Mutating a nanobody against a RelE family toxin

The target was a type II toxin-antitoxin system RelE family toxin from Ferroplasma acidiphilum: MTFEIVLTNEAENFIKKCDKDIRNRILKSIRRLEDDPEIEKPLTSILTGLWSLRIVDYRAIYQIKNNKLTVVVIKIGHRKNVY

The starting binder was a 123-residue nanobody: QVQLVESGGGLVQAGGSLRLSCAASGSTSSDNRMGWYRQAPGKERELVAAIDNDGSTNYADSVKGRFTISRDNAKNTVYLQMNSLKPEDTAVYYCNFLKINYGFGFKIRTLYWGKGTPVTVSS

The two are predicted to dock like this:
Amino acid sequence: MTFEIVLTNEAENFIKKCDKDIRNRILKSIRRLEDDPEIEKPLTSILTGLWSLRIVDYRAIYQIKNNKLTVVVIKIGHRKNVY
Amino acid sequence: QVQLVESGGGLVQAGGSLRLSCAASGSTSSDNRMGWYRQAPGKERELVAAIDNDGSTNYADSVKGRFTISRDNAKNTVYLQMNSLKPEDTAVYYCNFLKINYGFGFKIRTLYWGKGTPVTVSS
């Protein structure tokens, strides 16, 4: 089963502002969620229900909608300030 | 960036009609889906109606036969004709735009929301 990738406006804007090399790394990493959205460990505590995809120094915070086969990428940022 | 501007909300008596409009501008796409959601106080946002660029529609059961969604693709504008309004239709109505982008080497969707337009149906 493959999952559809949906970006929020915030996530899309972040990707558009990245230089080409970083953008390509982010997109390649996000594409892996189409086939394996649980490739990372889920977040805990007040962030329960969310996931964090590691992309070098960046993180993509996402939610898995299993009943809709959809991954919603909520935001992307540098690991020091994305949470 | 896609900007969404809703209009047409307001106060209306039960049994009345309203027509909502939502215009999408900016970096839109020809392959998209537009729709209307609504949220009453203390409740979750729910789908009202959606329409693809080919004209295919989807309606919530609670509005079938009373509401009609349509679009003008040249203007990237979606309309919601709301007839036979009931007090339970009272909510903030949100337009959305689901942009489909193939330019990243694979299919990605981006979801944009309007700010909402309040609709109040009085008895």

Residues are numbered sequentially along each chain, without an antibody scheme. In the starting model, the binder's CDR3 loop lay along a target strand, with binder Arg109 and Leu111 making backbone hydrogen bonds to target Ile5 and Leu7. The loop also reached helical target residues, including Glu12, Leu27 and Arg31. All structures were computed, so read every binding effect as a prediction, not a measurement. Each round mutated the best binder so far, called the template.

Round 1 tried G105Y at a CDR3 glycine that only grazed target Arg31. The template was predicted to remain by far the better binder. The variant could not be placed with confidence, perhaps because the loop could not accommodate a large ring here.

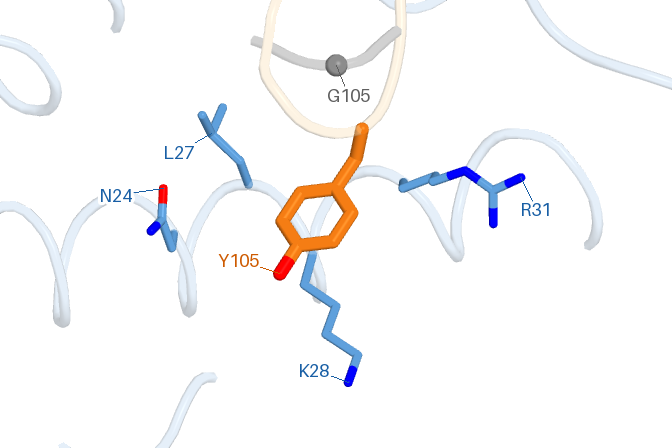
G105Y near target Asn24, Leu27, Lys28 and Arg31, with the old residue gray, the new one orange and target residues blue. Here and below, any dashes link polar atoms that lie close in one sampled model; the text counts only contacts that most of the models share.

Round 2 made F106G, removing a ring that rested against target Arg31 and Glu34. The model suggested that this left affinity lower than before. No reliable pose emerged, but glycine presumably could not replace the ring's packing against those long side chains.

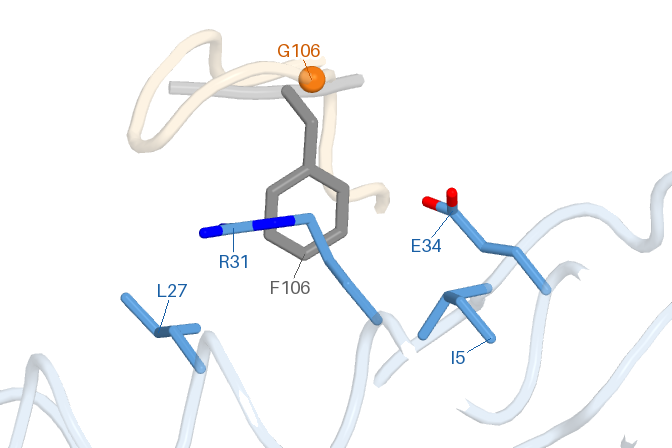
F106G beside target Ile5, Leu27, Arg31 and Glu34.

Round 3 returned to the glycine beside target Arg31 with G105R. Predicted target engagement was reduced, and the pose was uncertain. Charge repulsion was possible, but since uncharged tyrosine also lost, a need for glycine's small size or flexibility would better explain both results.

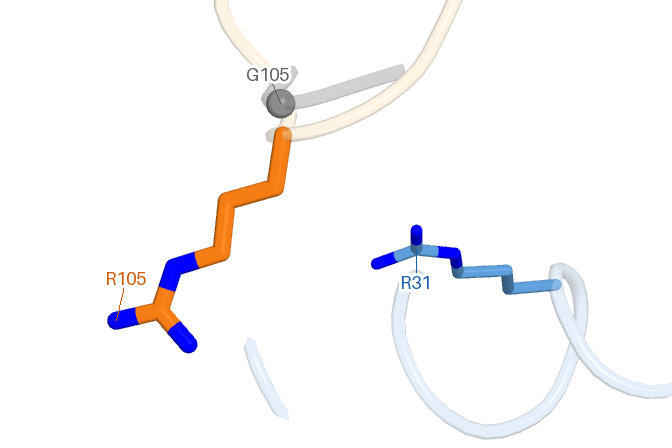
G105R beside target Arg31.

Round 4 enlarged the ring lying against target Arg31 and Glu34 with F106W. This was a neutral change for predicted binding, and the template stayed. Tryptophan kept both contacts and reached target Ile5, apparently without net benefit.

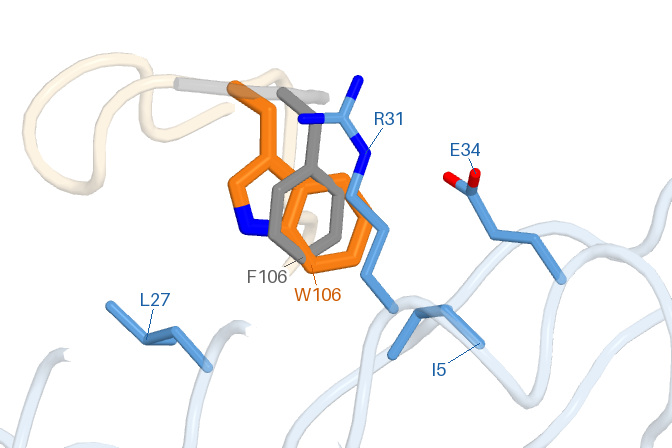
F106W among target Ile5, Leu27, Arg31 and Glu34.

Round 5 tested T110M, replacing a threonine that touched target Leu7 and Glu12 and hydrogen-bonded to the latter. The template was expected to bind better. The variant had no dependable pose; methionine lacks the hydroxyl and may have been too long for the space.

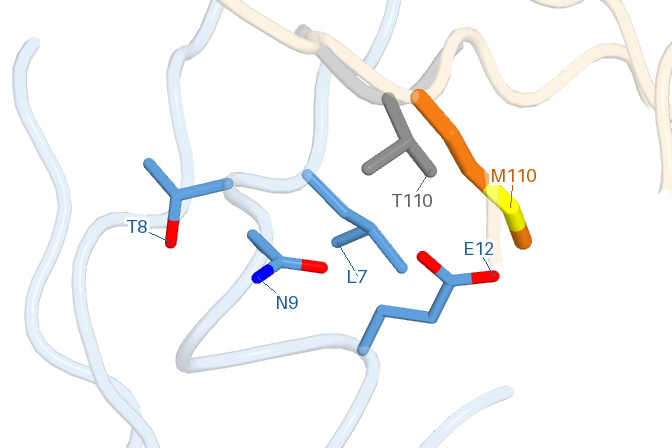
T110M near target Leu7, Thr8, Asn9 and Glu12.

Round 6 introduced F106M, exchanging the ring on target Arg31 and Glu34 for a flexible chain. Modelled affinity fell, and the binder's placement was unclear. With glycine also worse and tryptophan tolerated, the position seemed to prefer a flat aromatic surface.

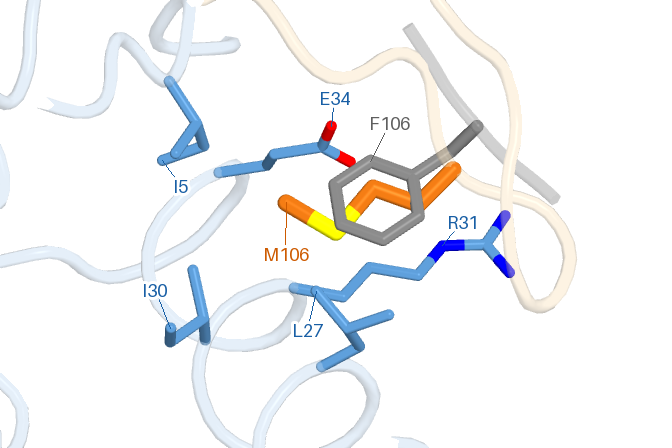
F106M among target Ile5, Leu27, Ile30, Arg31 and Glu34.

Round 7 made L111I, where leucine held target Leu7 through a backbone hydrogen bond. Predicted engagement improved, and the variant became the template. Isoleucine kept that bond and added packing against target Val6. Side chains that branch at the beta carbon, next to the backbone, favor strands, which may have helped this segment pair with the target.

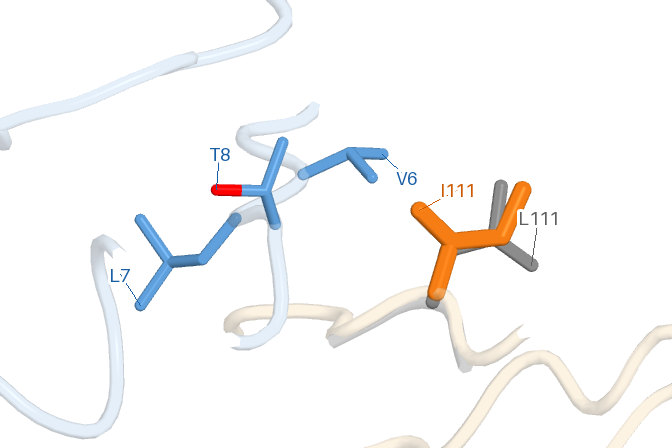
L111I alongside target Val6, Leu7 and Thr8.

Round 8 combined G105V, I108L and R109I. The glycine had brushed target Arg31, the isoleucine had touched target Leu7, and the arginine had contacted target Val6 and formed a salt bridge with target Glu4. Together they were a large setback for predicted binding. No trustworthy pose emerged and no mutation could be singled out, although replacing binder Gly105 had been costly before.

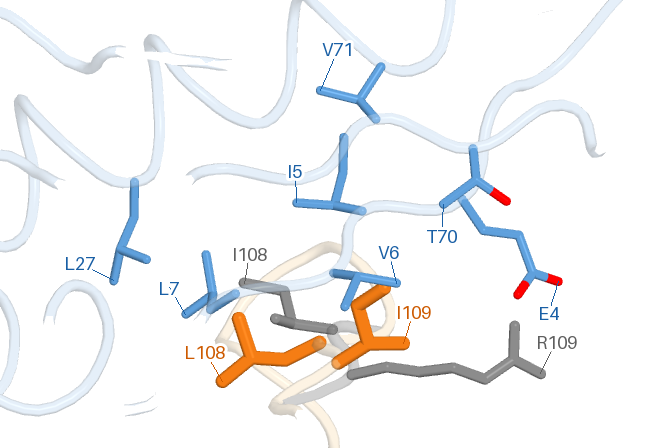
R109I and I108L, with the variant laid onto the earlier pose, near target Glu4, Ile5, Val6, Leu7 and Leu27.

Round 9 combined L98V, F106W and Y112W. The leucine had skimmed target Val6, the phenylalanine had covered target Leu27, Arg31 and Glu34, and the tyrosine had touched target Asn9 and hydrogen-bonded to target Glu12. The template was predicted to bind far better, and the variant's pose was unresolved. Since F106W alone had been neutral earlier, the other mutations or the combination were likelier causes.

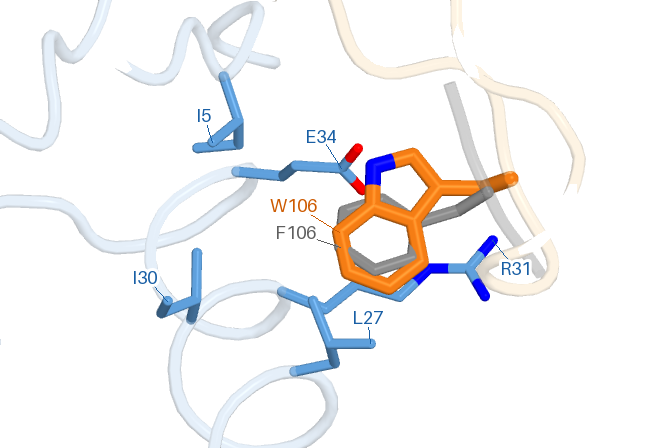
F106W near target Ile5, Leu27, Ile30, Arg31 and Glu34.

Round 10 tried Y112T at the tyrosine contacting target Asn9 and Glu12. The model left affinity about where it was, and the template was retained. Threonine lost the bond to target Glu12 but touched and hydrogen-bonded to target Asn9. Binder Asn101 picked up a bond to target Glu12 and binder Gln1 met target Asn9, possibly compensating.

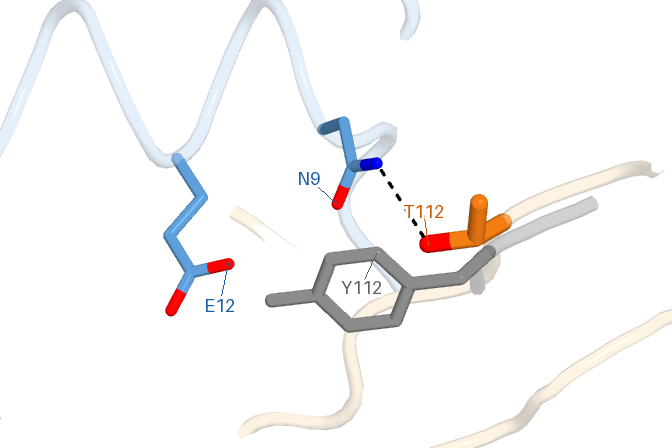
Y112T beside target Asn9 and Glu12.

Round 11 made I108Y, where isoleucine leaned on target Leu7. Predicted engagement improved greatly, and the mutation was carried forward. Tyrosine lay against target Ile5, Leu7 and Glu12 and hydrogen-bonded to the glutamate, so it probably suited a nonpolar patch edged by a charge.

Neighboring contacts changed too. Binder Phe104 gained target Glu12 and Ile15, binder Phe106 traded target Glu34 for Ile5, and binder Thr110 lost target Leu7. Binder Lys99 no longer sat near the like charge of target Lys16.

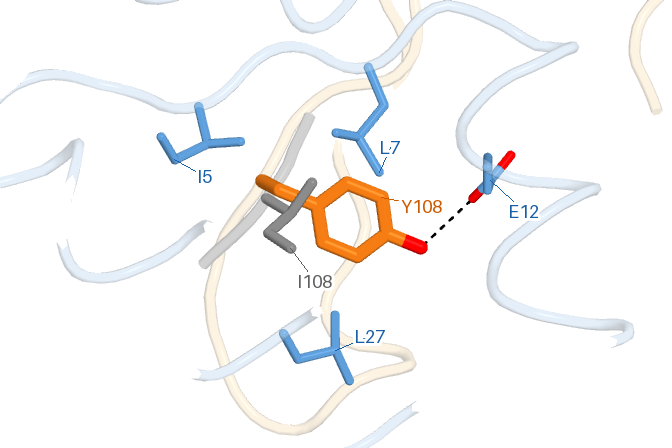
I108Y among target Ile5, Leu7, Glu12 and Leu27.

Round 12 tested R109Q at the arginine salt-bridged to target Glu4. The variant was predicted to match the template and was not adopted. Glutamine kept the backbone bonds, hydrogen-bonded to target Glu4 and touched target Val6, suggesting that a positive charge was dispensable here.

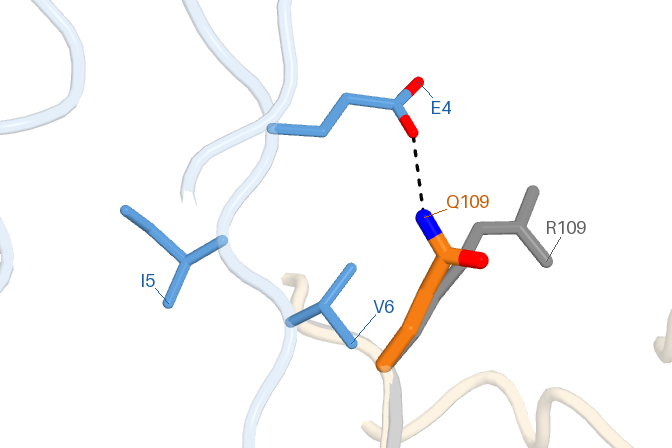
R109Q alongside target Glu4, Ile5 and Val6.

Round 13 combined D52T, T110V and I111V. The CDR2 aspartate had no steady target contact, the threonine hydrogen-bonded to target Glu12, and the isoleucine touched target Val6 and Thr8. Modelled affinity ended far lower. Binder Val110 still touched target Glu12 but could not hydrogen-bond to it, binder Val111 lost target Thr8, and binder Phe104 lost target Glu12. These small losses may have added up.

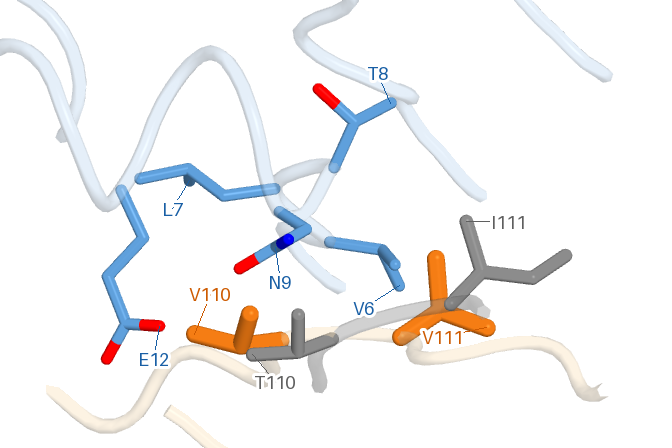
I111V and T110V near target Val6, Leu7, Thr8, Asn9 and Glu12.

Round 14 replaced three aromatics through F106L, Y108V and Y112R. The first had touched target Ile5, Leu27 and Arg31, the second target Ile5, Leu7 and Glu12, and the third target Asn9. Predicted engagement dropped sharply. The pose shifted, with binder Lys107 now bonding to the backbone of target Leu7 and binder Arg109 losing its salt bridge. Binder Val108 offered no hydrogen bond to target Glu12, and binder Arg112 scarcely reached target Asn9. Together, the rings may have kept the loop aligned.

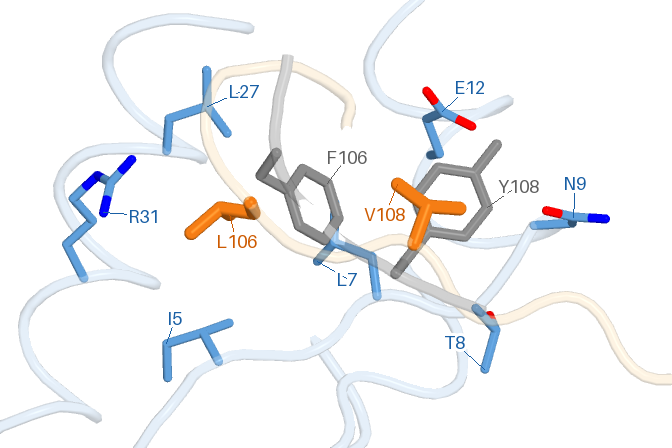
F106L and Y108V, with the old binder laid onto the new pose, near target Ile5, Leu7, Glu12, Leu27 and Arg31.

Round 15 combined D52T, R109Y and T110V. The aspartate had no lasting target contact, the arginine paired with target Glu4, and the threonine bonded to target Glu12. The set improved predicted binding, and all three entered the template. Binder Tyr109 kept the backbone bonds, lay against target Glu4 and Val6, and hydrogen-bonded to that glutamate, while binder Val110 touched target Asn9 and Glu12. Binder Arg33 gained a salt bridge to target Glu4, and binder Gln1 lost its bond to target Asn13. D52T and T110V had also appeared in round 13, so the contrast probably came from adding the tyrosine, keeping binder Ile111, or both.

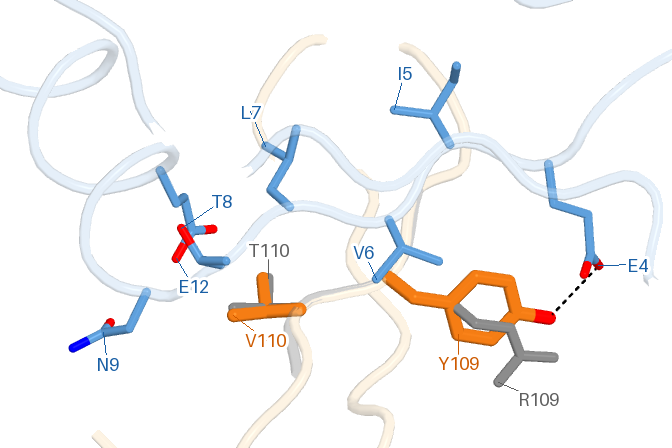
R109Y and T110V along target Glu4 through Asn9 and near target Glu12.

Round 16 made S30G at a CDR1 serine with no persistent target contact. The template was expected to remain the better binder. Binder Arg33 lost its salt bridge to target Glu4, and binder Val110 lost target Asn9. Glycine made no steady contact either, so it may have acted indirectly by loosening CDR1.

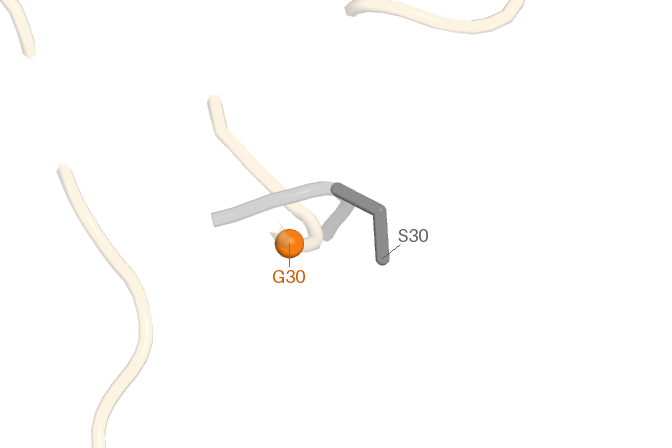
S30G, with no target residue close enough to be drawn.

Round 17 tried Y109H at the tyrosine spanning target Glu4 and Val6. The model suggested lower affinity. Histidine kept the backbone bonds and touched target Val6, as binder Leu98 now did, but lost target Glu4. Arginine, glutamine and tyrosine had all engaged that glutamate, so reaching it seemed to matter more than having a ring.

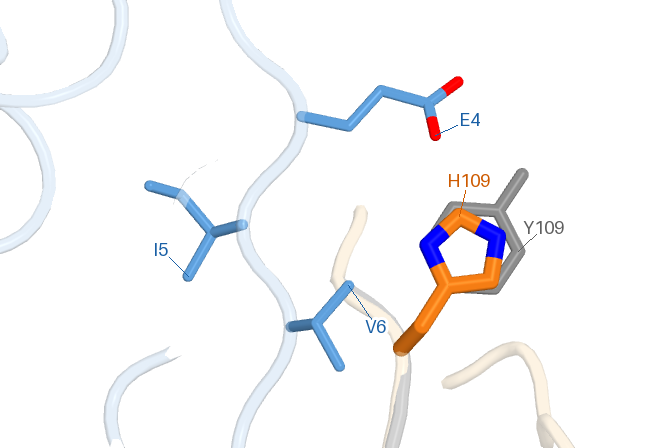
Y109H alongside target Glu4, Ile5 and Val6.

Round 18 tested I111V alone, shortening the side chain on target Val6 and Thr8. Predicted engagement was comparable, and isoleucine stayed. Valine preserved both contacts and the backbone bond, consistent with a preference for beta branching. The loss in round 13 therefore probably depended on the surrounding sequence.

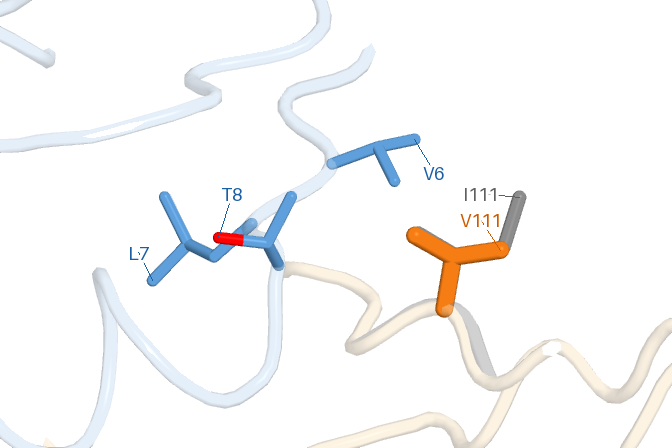
I111V alongside target Val6, Leu7 and Thr8.

Round 19 made V110T, restoring threonine where valine touched target Asn9 and Glu12. This was a setback for predicted binding. Threonine regained its hydrogen bond to target Glu12 but lost target Asn9, while binder Asn101 lost its own bond to that glutamate and binder Phe104 lost target Arg23. With other donors available to the glutamate, valine's packing was apparently worth more than another hydroxyl.

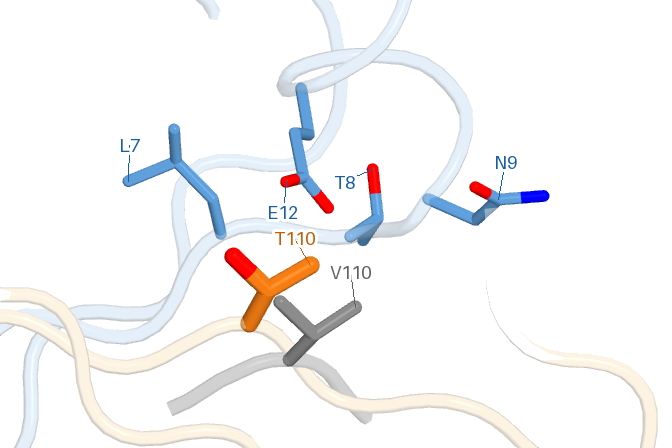
V110T near target Leu7, Thr8, Asn9 and Glu12.

The best design came from round 15 and carried D52T, I108Y, R109Y, T110V and L111I. It had a confidently modelled interface and was predicted to bind far better than the start.

Its sequence was: QVQLVESGGGLVQAGGSLRLSCAASGSTSSDNRMGWYRQAPGKERELVAAITNDGSTNYADSVKGRFTISRDNAKNTVYLQMNSLKPEDTAVYYCNFLKINYGFGFKYYVIYWGKGTPVTVSS

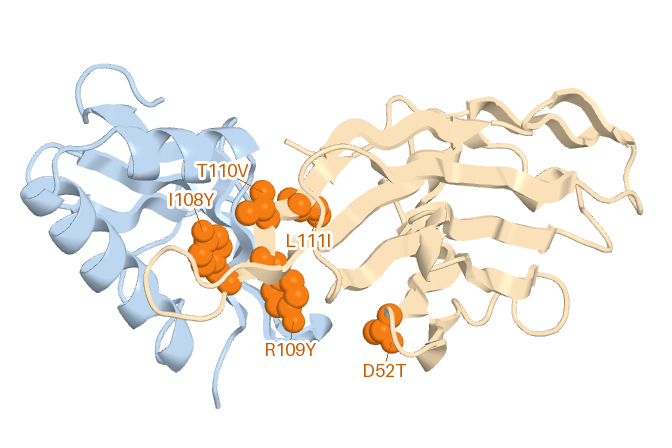
The final complex, with the target pale blue, the binder pale orange and side chains that differ from the start as orange spheres.

For this target, the predictions favored a CDR3 whose backbone at positions 109 and 111 paired with target Ile5 and Leu7. The clearest gain came from binder Tyr108, which covered those two residues and hydrogen-bonded to target Glu12. Binder position 109 suited a side chain able to bond to target Glu4, position 110 suited valine in the final setting, and position 111 suited isoleucine or valine against target Val6 and Thr8. Toward the helices, binder Phe104 spread across target Glu12, Ile15, Lys16, Arg23 and Leu27, while an aromatic at binder position 106 covered target Arg31. Binder position 112 accepted tyrosine or threonine against target Asn9. Outside CDR3, binder Arg33 paired with target Glu4, and binder Tyr37 hydrogen-bonded to target Lys68.

In the binder, the predictions argued against bulky replacements for Gly105, a nonaromatic residue at 106, histidine at 109, methionine at 110, glycine at 30, and removing several interface rings at once.